Side-chain swaps in an antibody Fv against a MarR family regulator

The target was a MarR family transcriptional regulator from Alphaproteobacteria: MVEDVVRSLGYATLGSRLKRIGEKLQAQTQELTEVLAGTDLPTPHNPVLAALDLHGPLSIGDLTRALGQSQPGVTRMVNRMKSDGLVEARPDEKDGRVSRISLTDAGTRLVAHLQSTLWPAAFIAVQDACAALEGPLLDQLAQLEDALADKPLSRRKPDEPLPPWNTLSRAPEKER

The starting Fv, numbered sequentially along each chain, was: VH: EVQLVESGGGLVQPGGSLRLSCAASEFTVSKYIMSWVRQAPGKGLEWVSVIFVLGITNYADSVKGRFTISRDSSKNTLYLQMNSLRAEDTAVYYCARIKTPKRREYWGQGTLVTVSS VL: DIQMTQPPSPLFASVGDRVTITCRASQSISKYLAWYQQKPGKAPKLLIYKASTLESGVPSRFSGSGSETEFTLTISSLQPDDFATYYCQQNSYGTYTFGQGTKVEIK

Predicted complex (target, then binder):
Amino acid sequence: MVEDVVRSLGYATLGSRLKRIGEKLQAQTQELTEVLAGTDLPTPHNPVLAALDLHGPLSIGDLTRALGQSQPGVTRMVNRMKSDGLVEARPDEKDGRVSRISLTDAGTRLVAHLQSTLWPAAFIAVQDACAALEGPLLDQLAQLEDALADKPLSRRKPDEPLPPWNTLSRAPEKER
Amino acid sequence: EVQLVESGGGLVQPGGSLRLSCAASEFTVSKYIMSWVRQAPGKGLEWVSVIFVLGITNYADSVKGRFTISRDSSKNTLYLQMNSLRAEDTAVYYCARIKTPKRREYWGQGTLVTVSS
Amino acid sequence: DIQMTQPPSPLFASVGDRVTITCRASQSISKYLAWYQQKPGKAPKLLIYKASTLESGVPSRFSGSGSETEFTLTISSLQPDDFATYYCQQNSYGTYTFGQGTKVEIK
């Protein structure tokens, strides 16, 4: 039996651990989308729809900031949603080189449907999955995001000689 | 075999009420998106109503305010309560389990509702 | 509600013909359109969903195309079993609206 090293290596694999948790949440939300809303909208497109519903028309730059994602990734999602007839692009009134992305009538109807079927259910389901976690998870995630933005890992060097890897990698999972 | 069996159709006068039932076998009604569709004699299909897994409902404009879709998990049965019936409500009424990306669609055989003086 | 429009019935065709049936939506429905076949005395049968995806067990002579507001069902070589009425249905966004139907009749 092979040990789960993503769990057992502690902070060394935290990035991999968070990534797989995120992938699992996305996959399970995709199942909810199909079962509850009766559609196959890709899970990553939900935040784009939510941002456009909340803020009205946004540029690609605005969307990258609102989603915390790369511009090529956001552009790819927006282009897919344009081809599906959910969003449209218009030149910005003040700077014609900037496109503003907005919901079409079809996109607006989809958002209303998702707000009545999927989004509240997904919120409650994820909240329930987190129920055994004591403490302010969402605040702690925000603090980690801020910490990484403020001081990248490359600037978090230890002041002392490095401890041996086998002392770090054997740390009990239960230690806080 | 998945089966859907409608019942409760019959003759009713305008202004009257009727409740249709759809008994399901081989799956749990409350875990699927369920719908009613009707077809007037010699006419096309007309969607009537849908109920989603968590109980959200939608209705065609022609029946909104008069018809109510519901279900009873203990009896594994879908219902359509039809009030203030009109001649144009005369149709065969089908229940259906709606297609989703990983689930097939199934239809019942239909039950006839006749609204006539 | 979104209106779905099909050509008037009947559409006359012979075995072996290529048959096309059109459907127009009053508003954009993206790709969320289904095609159904119905024979007299029977419940409808789903042929195509998401405009172009064949349901399992449906013969490959059936195909669908289109997006937004204009959609087409094509039967590449009509078979005797294909004489029936065909309905388009928008099935997006929590409502499900059918077209009037197009009956395909012999000759």
């Amino acid at each position: 039996m092979v040990e789960d090293v993503v769990r057992s290596l502690g902070y060394a694999t935290l990035g991999s651990r968070l990534k797989r948790i995120g992938e699992k949440l996305q996959a399970q939300t995709q199942e909810l989308t199909e079962v509850l809303a009766g559609t196959d909208l890709p899970t990553p497109h939900n935040p784009v729809l939510a941002a456009l519903d909340l803020h009205g028309p946004l540029s690609i730059g605005d969307l990258t900031r609102a989603l915390g994602q790369s511009q090529p990734g956001v552009t790819r999602m927006v282009n897919r949603m344009k081809s599906d007839g959910l969003v449209e692009a218009r030149p910005d009134e003040k700077d014609g080189r900037v496109s503003r992305i907005s919901l079409t009538d079809a996109g607006t109807r989809l958002v209303a449907h998702l707000q009545s079927t999927l989004w509240p259910a997904a919120f409650i389901a994820v909240q329930d999955a987190c129920a055994a976690l004591e403490g302010p998870l969402l605040d702690q995630l925000a603090q980690l995001e801020d910490a990484l933005a403020d001081k990248p890992l490359s600037r978090r060097k230890p002041d002392e000689p490095l401890p041996p890897w086998n002392t770090l990698s054997r740390a009990p999972e239960k230690e806080r | 075999e998945v089966q859907l069996v409608e019942s409760g159709g019959g003759l009713v006068q305008p202004g009257g009420s009727l409740r249709l039932s759809c008994a399901a076998s081989e799956f749990t009604v409350s875990k699927y998106i369920m719908s009613w569709v009707r077809q007037a004699p010699g006419k096309g299909l007309e969607w009537v109503s849908v109920i989603f897994v968590l109980g959200i409902t939608n209705y065609a404009d022609s029946v909104k305010g008069r018809f109510t879709i519901s279900r009873d998990s203990s009896k594994n049965t879908l219902y359509l309560q039809m009030n203030s019936l009109r001649a144009e409500d005369t149709a065969v009424y089908y229940c259906a389990r709606i297609k989703t990306p990983k689930r097939r669609e199934y239809w019942g055989q239909g039950t006839l509702v006749t609204v006539s003086s | 509600d979104i209106q779905m429009t099909q050509p008037p019935s009947p559409l006359f065709a012979s075995v072996g013909d290529r048959v096309t049936i059109t459907c127009r939506a009053s508003q954009s429905i993206s790709k969320y359109l289904a095609w159904y076949q119905q024979k007299p005395g029977k419940a409808p049968k789903l042929l195509i969903y998401k405009a172009s995806t064949l349901e399992s067990g449906v013969p490959s002579r059936f195909s669908g195309s289109g997006s937004e507001t204009e959609f087409t069902l094509t039967i590449s070589s009509l078979q005797p079993d294909d004489f029936a009425t065909y309905y388009c249905q928008q099935n997006s966004y929590g409502t499900y609206t059918f077209g009037q139907g197009t009956k395909v009749e012999i000759k």

Every structure and binding outcome here was predicted by computation, and none was measured.

Introduced into the binder, VH K102Y gave a predicted affinity far below that of the starting design. The CDR-H3 lysine had rested against target E34, whereas the tyrosine candidate could not be placed reliably on the target. A bulky, neutral ring was probably a poor substitute for a flexible, positive side chain beside this glutamate.

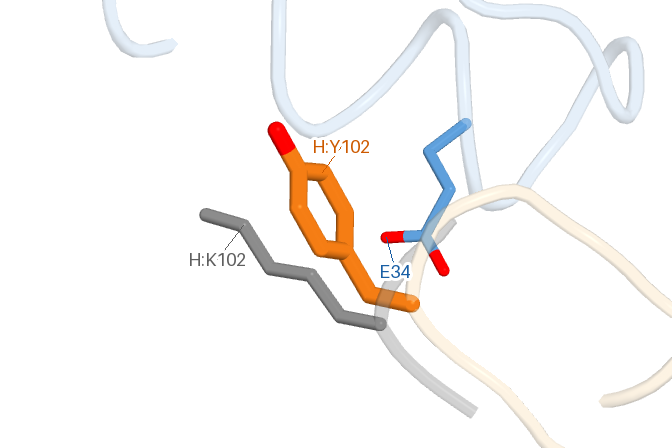
VH K102Y beside target E34, with the old side chain in gray, the new one in orange and target residues in blue. Here and below, any dashes link polar atoms that lie close in one sampled model; the text counts only contacts that most of the models share.

VL Y93F appeared beneficial to predicted binding, and this candidate became the current lead. Both rings at this CDR-L3 position lay against A106, R109 and L110 on a target helix, so the contacts did not explain the gain. Possibly this largely nonpolar patch accommodated the ring better without its hydroxyl.

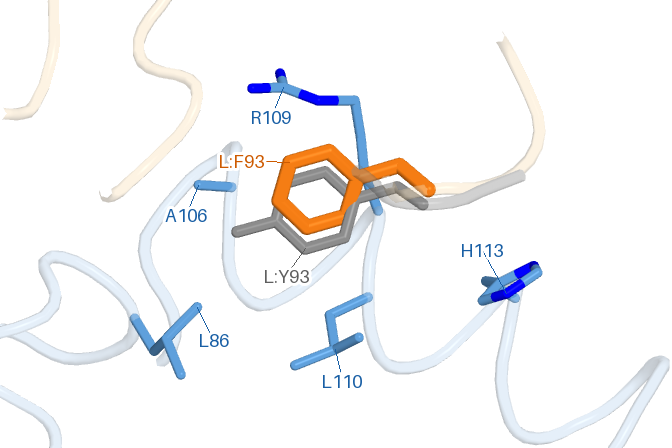
VL Y93F with target L86, A106, R109, L110 and H113.

The VL F93L candidate was predicted to associate far less readily than the current lead. Phenylalanine had covered target A106, R109 and L110, but leucine yielded no dependable model of the complex. Hydrophobicity alone seemed insufficient without the broad, flat face of a ring.

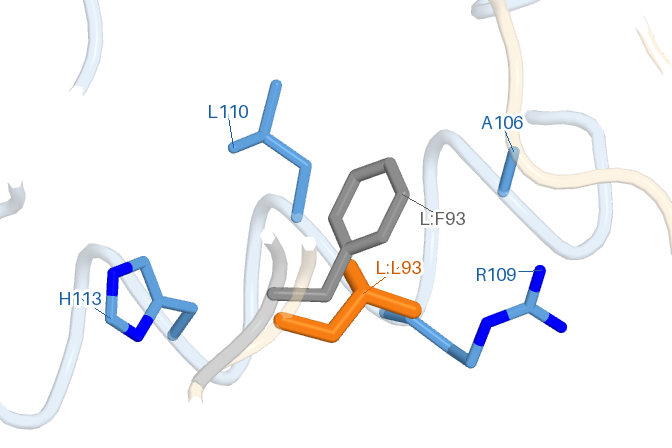
VL F93L with target A106, R109, L110 and H113.

In the models, VL G94L appeared to compromise binding severely and was discarded. The CDR-L3 glycine had only grazed target H113, and with leucine the binding arrangement became uncertain. The larger residue may have crowded the helix or disturbed a loop conformation that positioned VL F93.

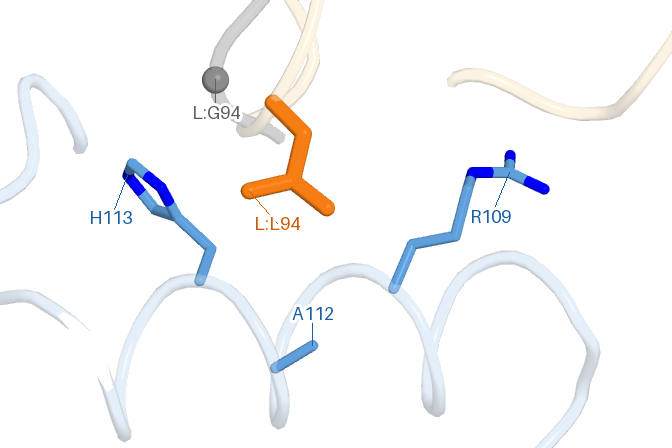
VL G94L with target R109, A112 and H113.

As a result of VH I56A, predicted affinity was neither gained nor lost, and the current lead stood. The CDR-H2 isoleucine had brushed target S116, and alanine made similarly slight contact with S116 and T117. Elsewhere, VH K102 gained a salt bridge to target E34 and VL E68 a hydrogen bond to the backbone of target G85, without net benefit.

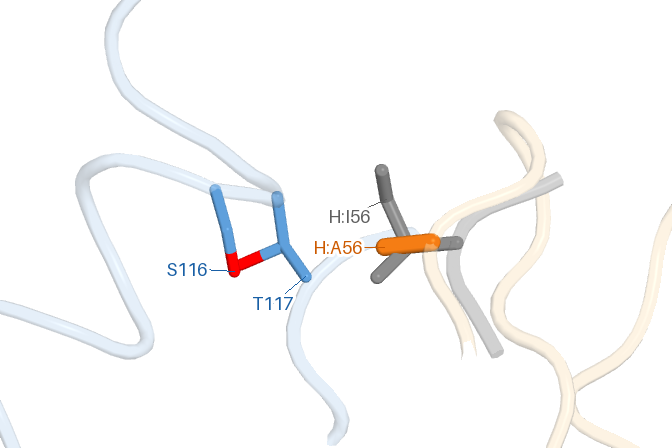
VH I56A with target S116 and T117.

The VH K102R candidate brought no real gain or loss in computed binding and was not retained. Lysine had only marginal contact with target E34 in the current lead, while arginine formed a salt bridge to it. Together with the tyrosine result, this suggested that either long, positive side chain suited the site.

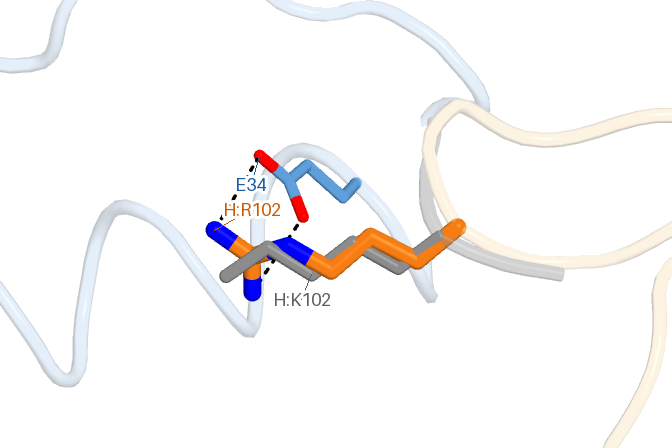
VH K102R with target E34.

Placed in the current lead, VH I33W lowered the predicted affinity and was rejected. The CDR-H1 isoleucine had skimmed target V35, L36, A37 and G38, whereas tryptophan pressed against A37, G38 and H113. VH T100 and P101 gained contact with target G38, and VL S92 hydrogen-bonded to target R109. However, packing was lost between VH F52 and target T117, VL K50 and target D40, and VL F93 and target R109. The large ring may have shifted the Fv at the expense of existing contacts.

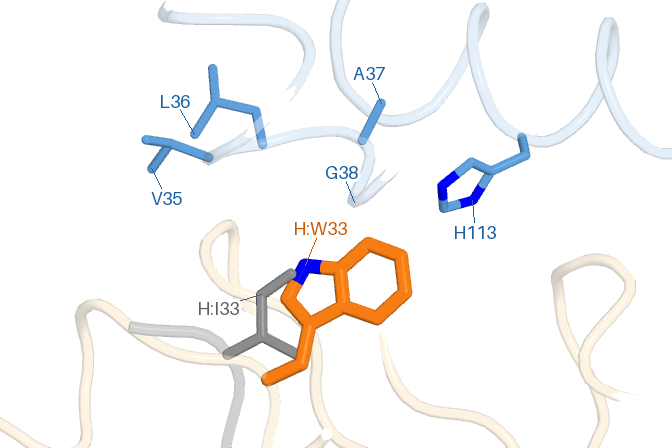
VH I33W with target V35, L36, A37, G38 and H113.

VH V53Y appeared highly detrimental to modelled binding. The CDR-H2 valine had sat against target L36, a natural hydrophobic partner, and the tyrosine candidate had no credible bound structure. The site probably lacked room for a long aromatic side chain, and valine was kept.

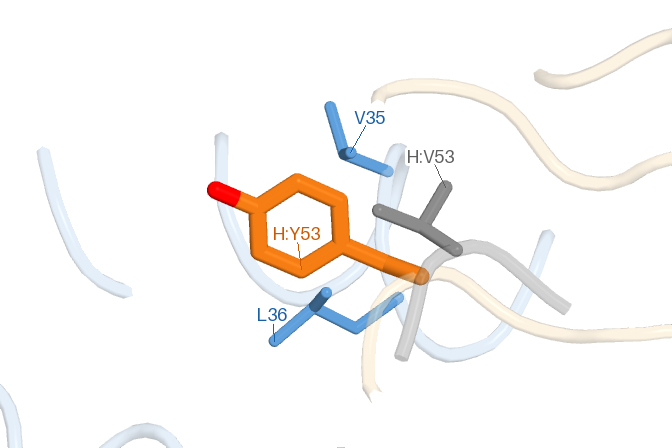
VH V53Y with target V35 and L36.

The VH I56V candidate was predicted to associate more readily than the current lead and replaced it, carrying VL Y93F forward. Where isoleucine had scarcely reached target S116, valine settled against both S116 and T117, although VL K50 lost its packing against target D40. Valine may have been short enough to fit closely while retaining bulk that alanine lacked.

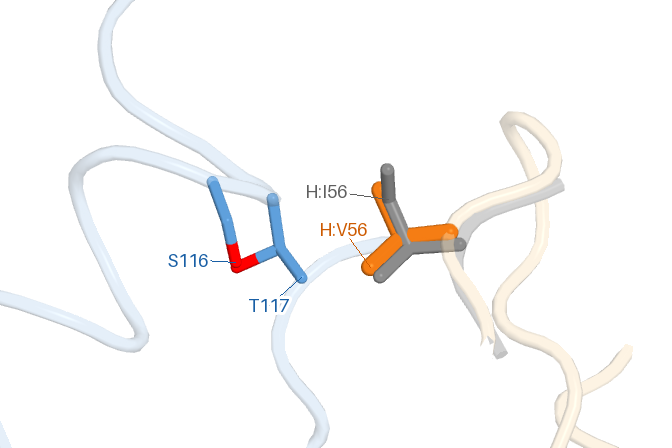
VH I56V with target S116 and T117.

By computation, VL F93I appeared to weaken binding greatly and was dropped. Phenylalanine had spanned target A106, R109 and L110, of which isoleucine kept only R109. New hydrogen bonds to target E34 from VH T100 and the VH K102 backbone did not compensate, again pointing to a need for the ring.

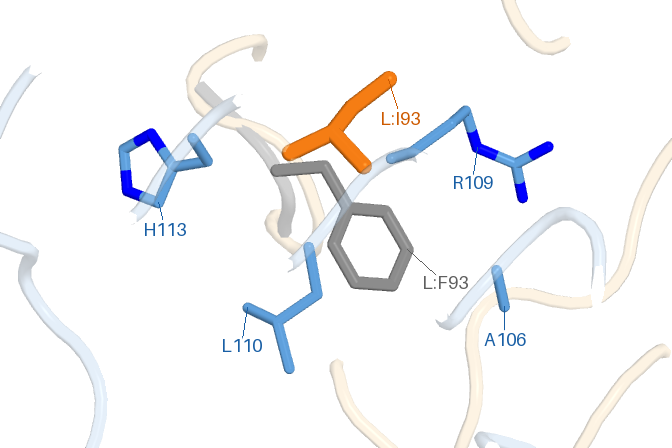
VL F93I with target A106, R109, L110 and H113.

As a result of VL F93V, much of the predicted affinity was lost, and phenylalanine stayed. In place of a complex with the ring on target A106, R109 and L110, no convincing arrangement emerged. Valine, smaller still than leucine or isoleucine, presumably could not span this patch.

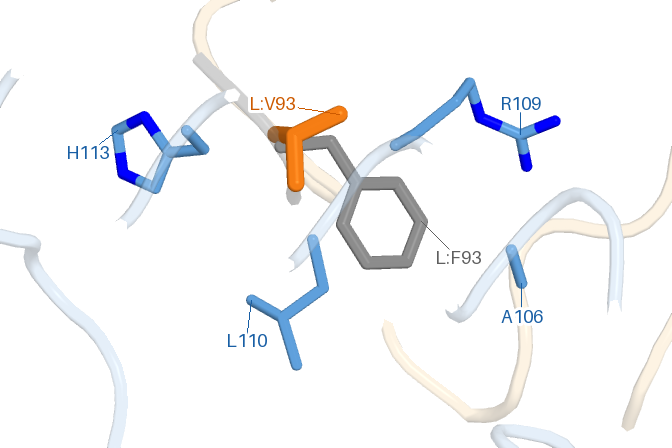
VL F93V with target A106, R109, L110 and H113.

The VL S30G candidate was predicted to bind better and became the current lead, with both previously accepted swaps retained. The CDR-L1 serine had hydrogen-bonded to the backbone of target D84, while glycine only lightly touched D84, G85 and A106. Across the interface, VH T100 and the VH K102 backbone gained hydrogen bonds to target E34, and VH K102 also packed against it. The small size or flexibility of glycine may have let the Fv seat more favorably.

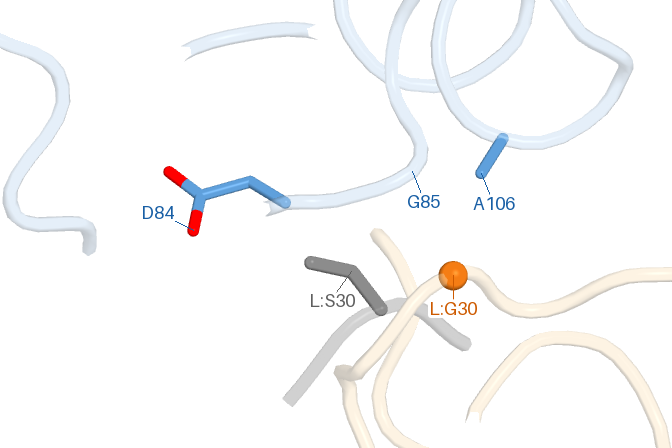
VL S30G with target D84, G85 and A106.

Introduced into CDR-H3, VH P101N gave a sharply reduced predicted affinity and was not kept. Proline had lain against target E34, T39 and D40, whereas asparagine engaged only E34, through packing and a hydrogen bond. VH T100 and the VH K102 backbone lost their hydrogen bonds to that glutamate, and VH T100 lost its packing on target G38. The rigid proline probably held its neighbors in position.

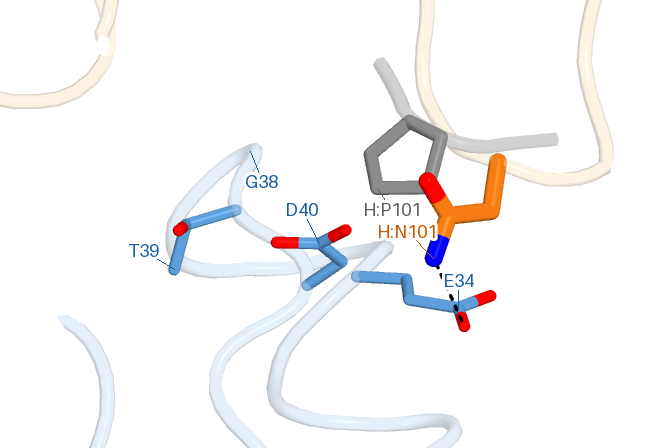
VH P101N with target E34, G38, T39 and D40.

VL Q27V appeared inconsequential for predicted binding, leaving the current lead unchanged. The CDR-L1 glutamine had hydrogen-bonded to target R109, while valine made only glancing contact with D105 and R109. That bond seemed dispensable, perhaps because other VL residues also held the arginine.

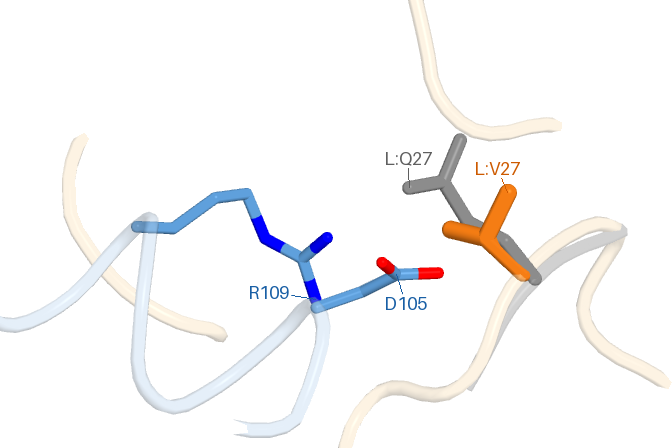
VL Q27V with target D105 and R109.

The best design combined VH I56V, VL S30G and VL Y93F, had a confidently modelled interface and was predicted to bind far better than the starting Fv: VH: EVQLVESGGGLVQPGGSLRLSCAASEFTVSKYIMSWVRQAPGKGLEWVSVIFVLGVTNYADSVKGRFTISRDSSKNTLYLQMNSLRAEDTAVYYCARIKTPKRREYWGQGTLVTVSS VL: DIQMTQPPSPLFASVGDRVTITCRASQSIGKYLAWYQQKPGKAPKLLIYKASTLESGVPSRFSGSGSETEFTLTISSLQPDDFATYYCQQNSFGTYTFGQGTKVEIK

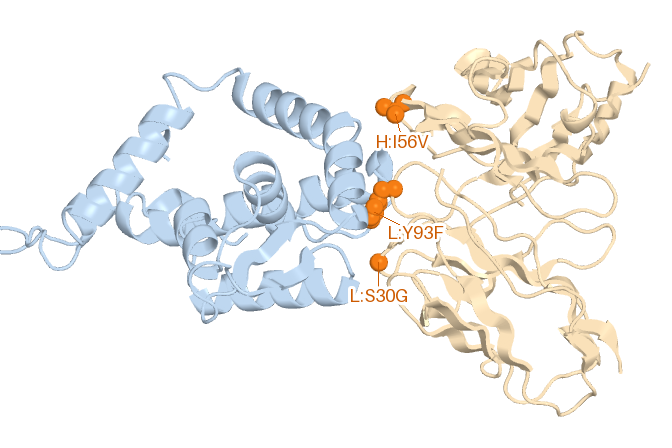
The whole final complex, with the target in pale blue, the binder in pale orange and side chains that differ from the start as orange spheres.

Overall, the predictions favored an aromatic ring at VL 93, preferably phenylalanine, which in the final model lay against target L86, R109, L110 and H113. They also favored glycine at VL 30 and VL 94, and compact valines at VH 53, against target V35 and L36, and at VH 56, against target S116. Around target E34, they favored proline at VH 101 and lysine or arginine at VH 102. Further polar contacts came from positions that were never varied: VH T100 and R103 engaged target E34, VL S28 and S92 hydrogen-bonded to target R109, and VL K50 formed salt bridges with target D40 and D84. The models disfavored aliphatic replacements for the VL 93 ring, asparagine at VH 101, leucine at VL 94, and large aromatic side chains at VH 33, VH 53 and VH 102.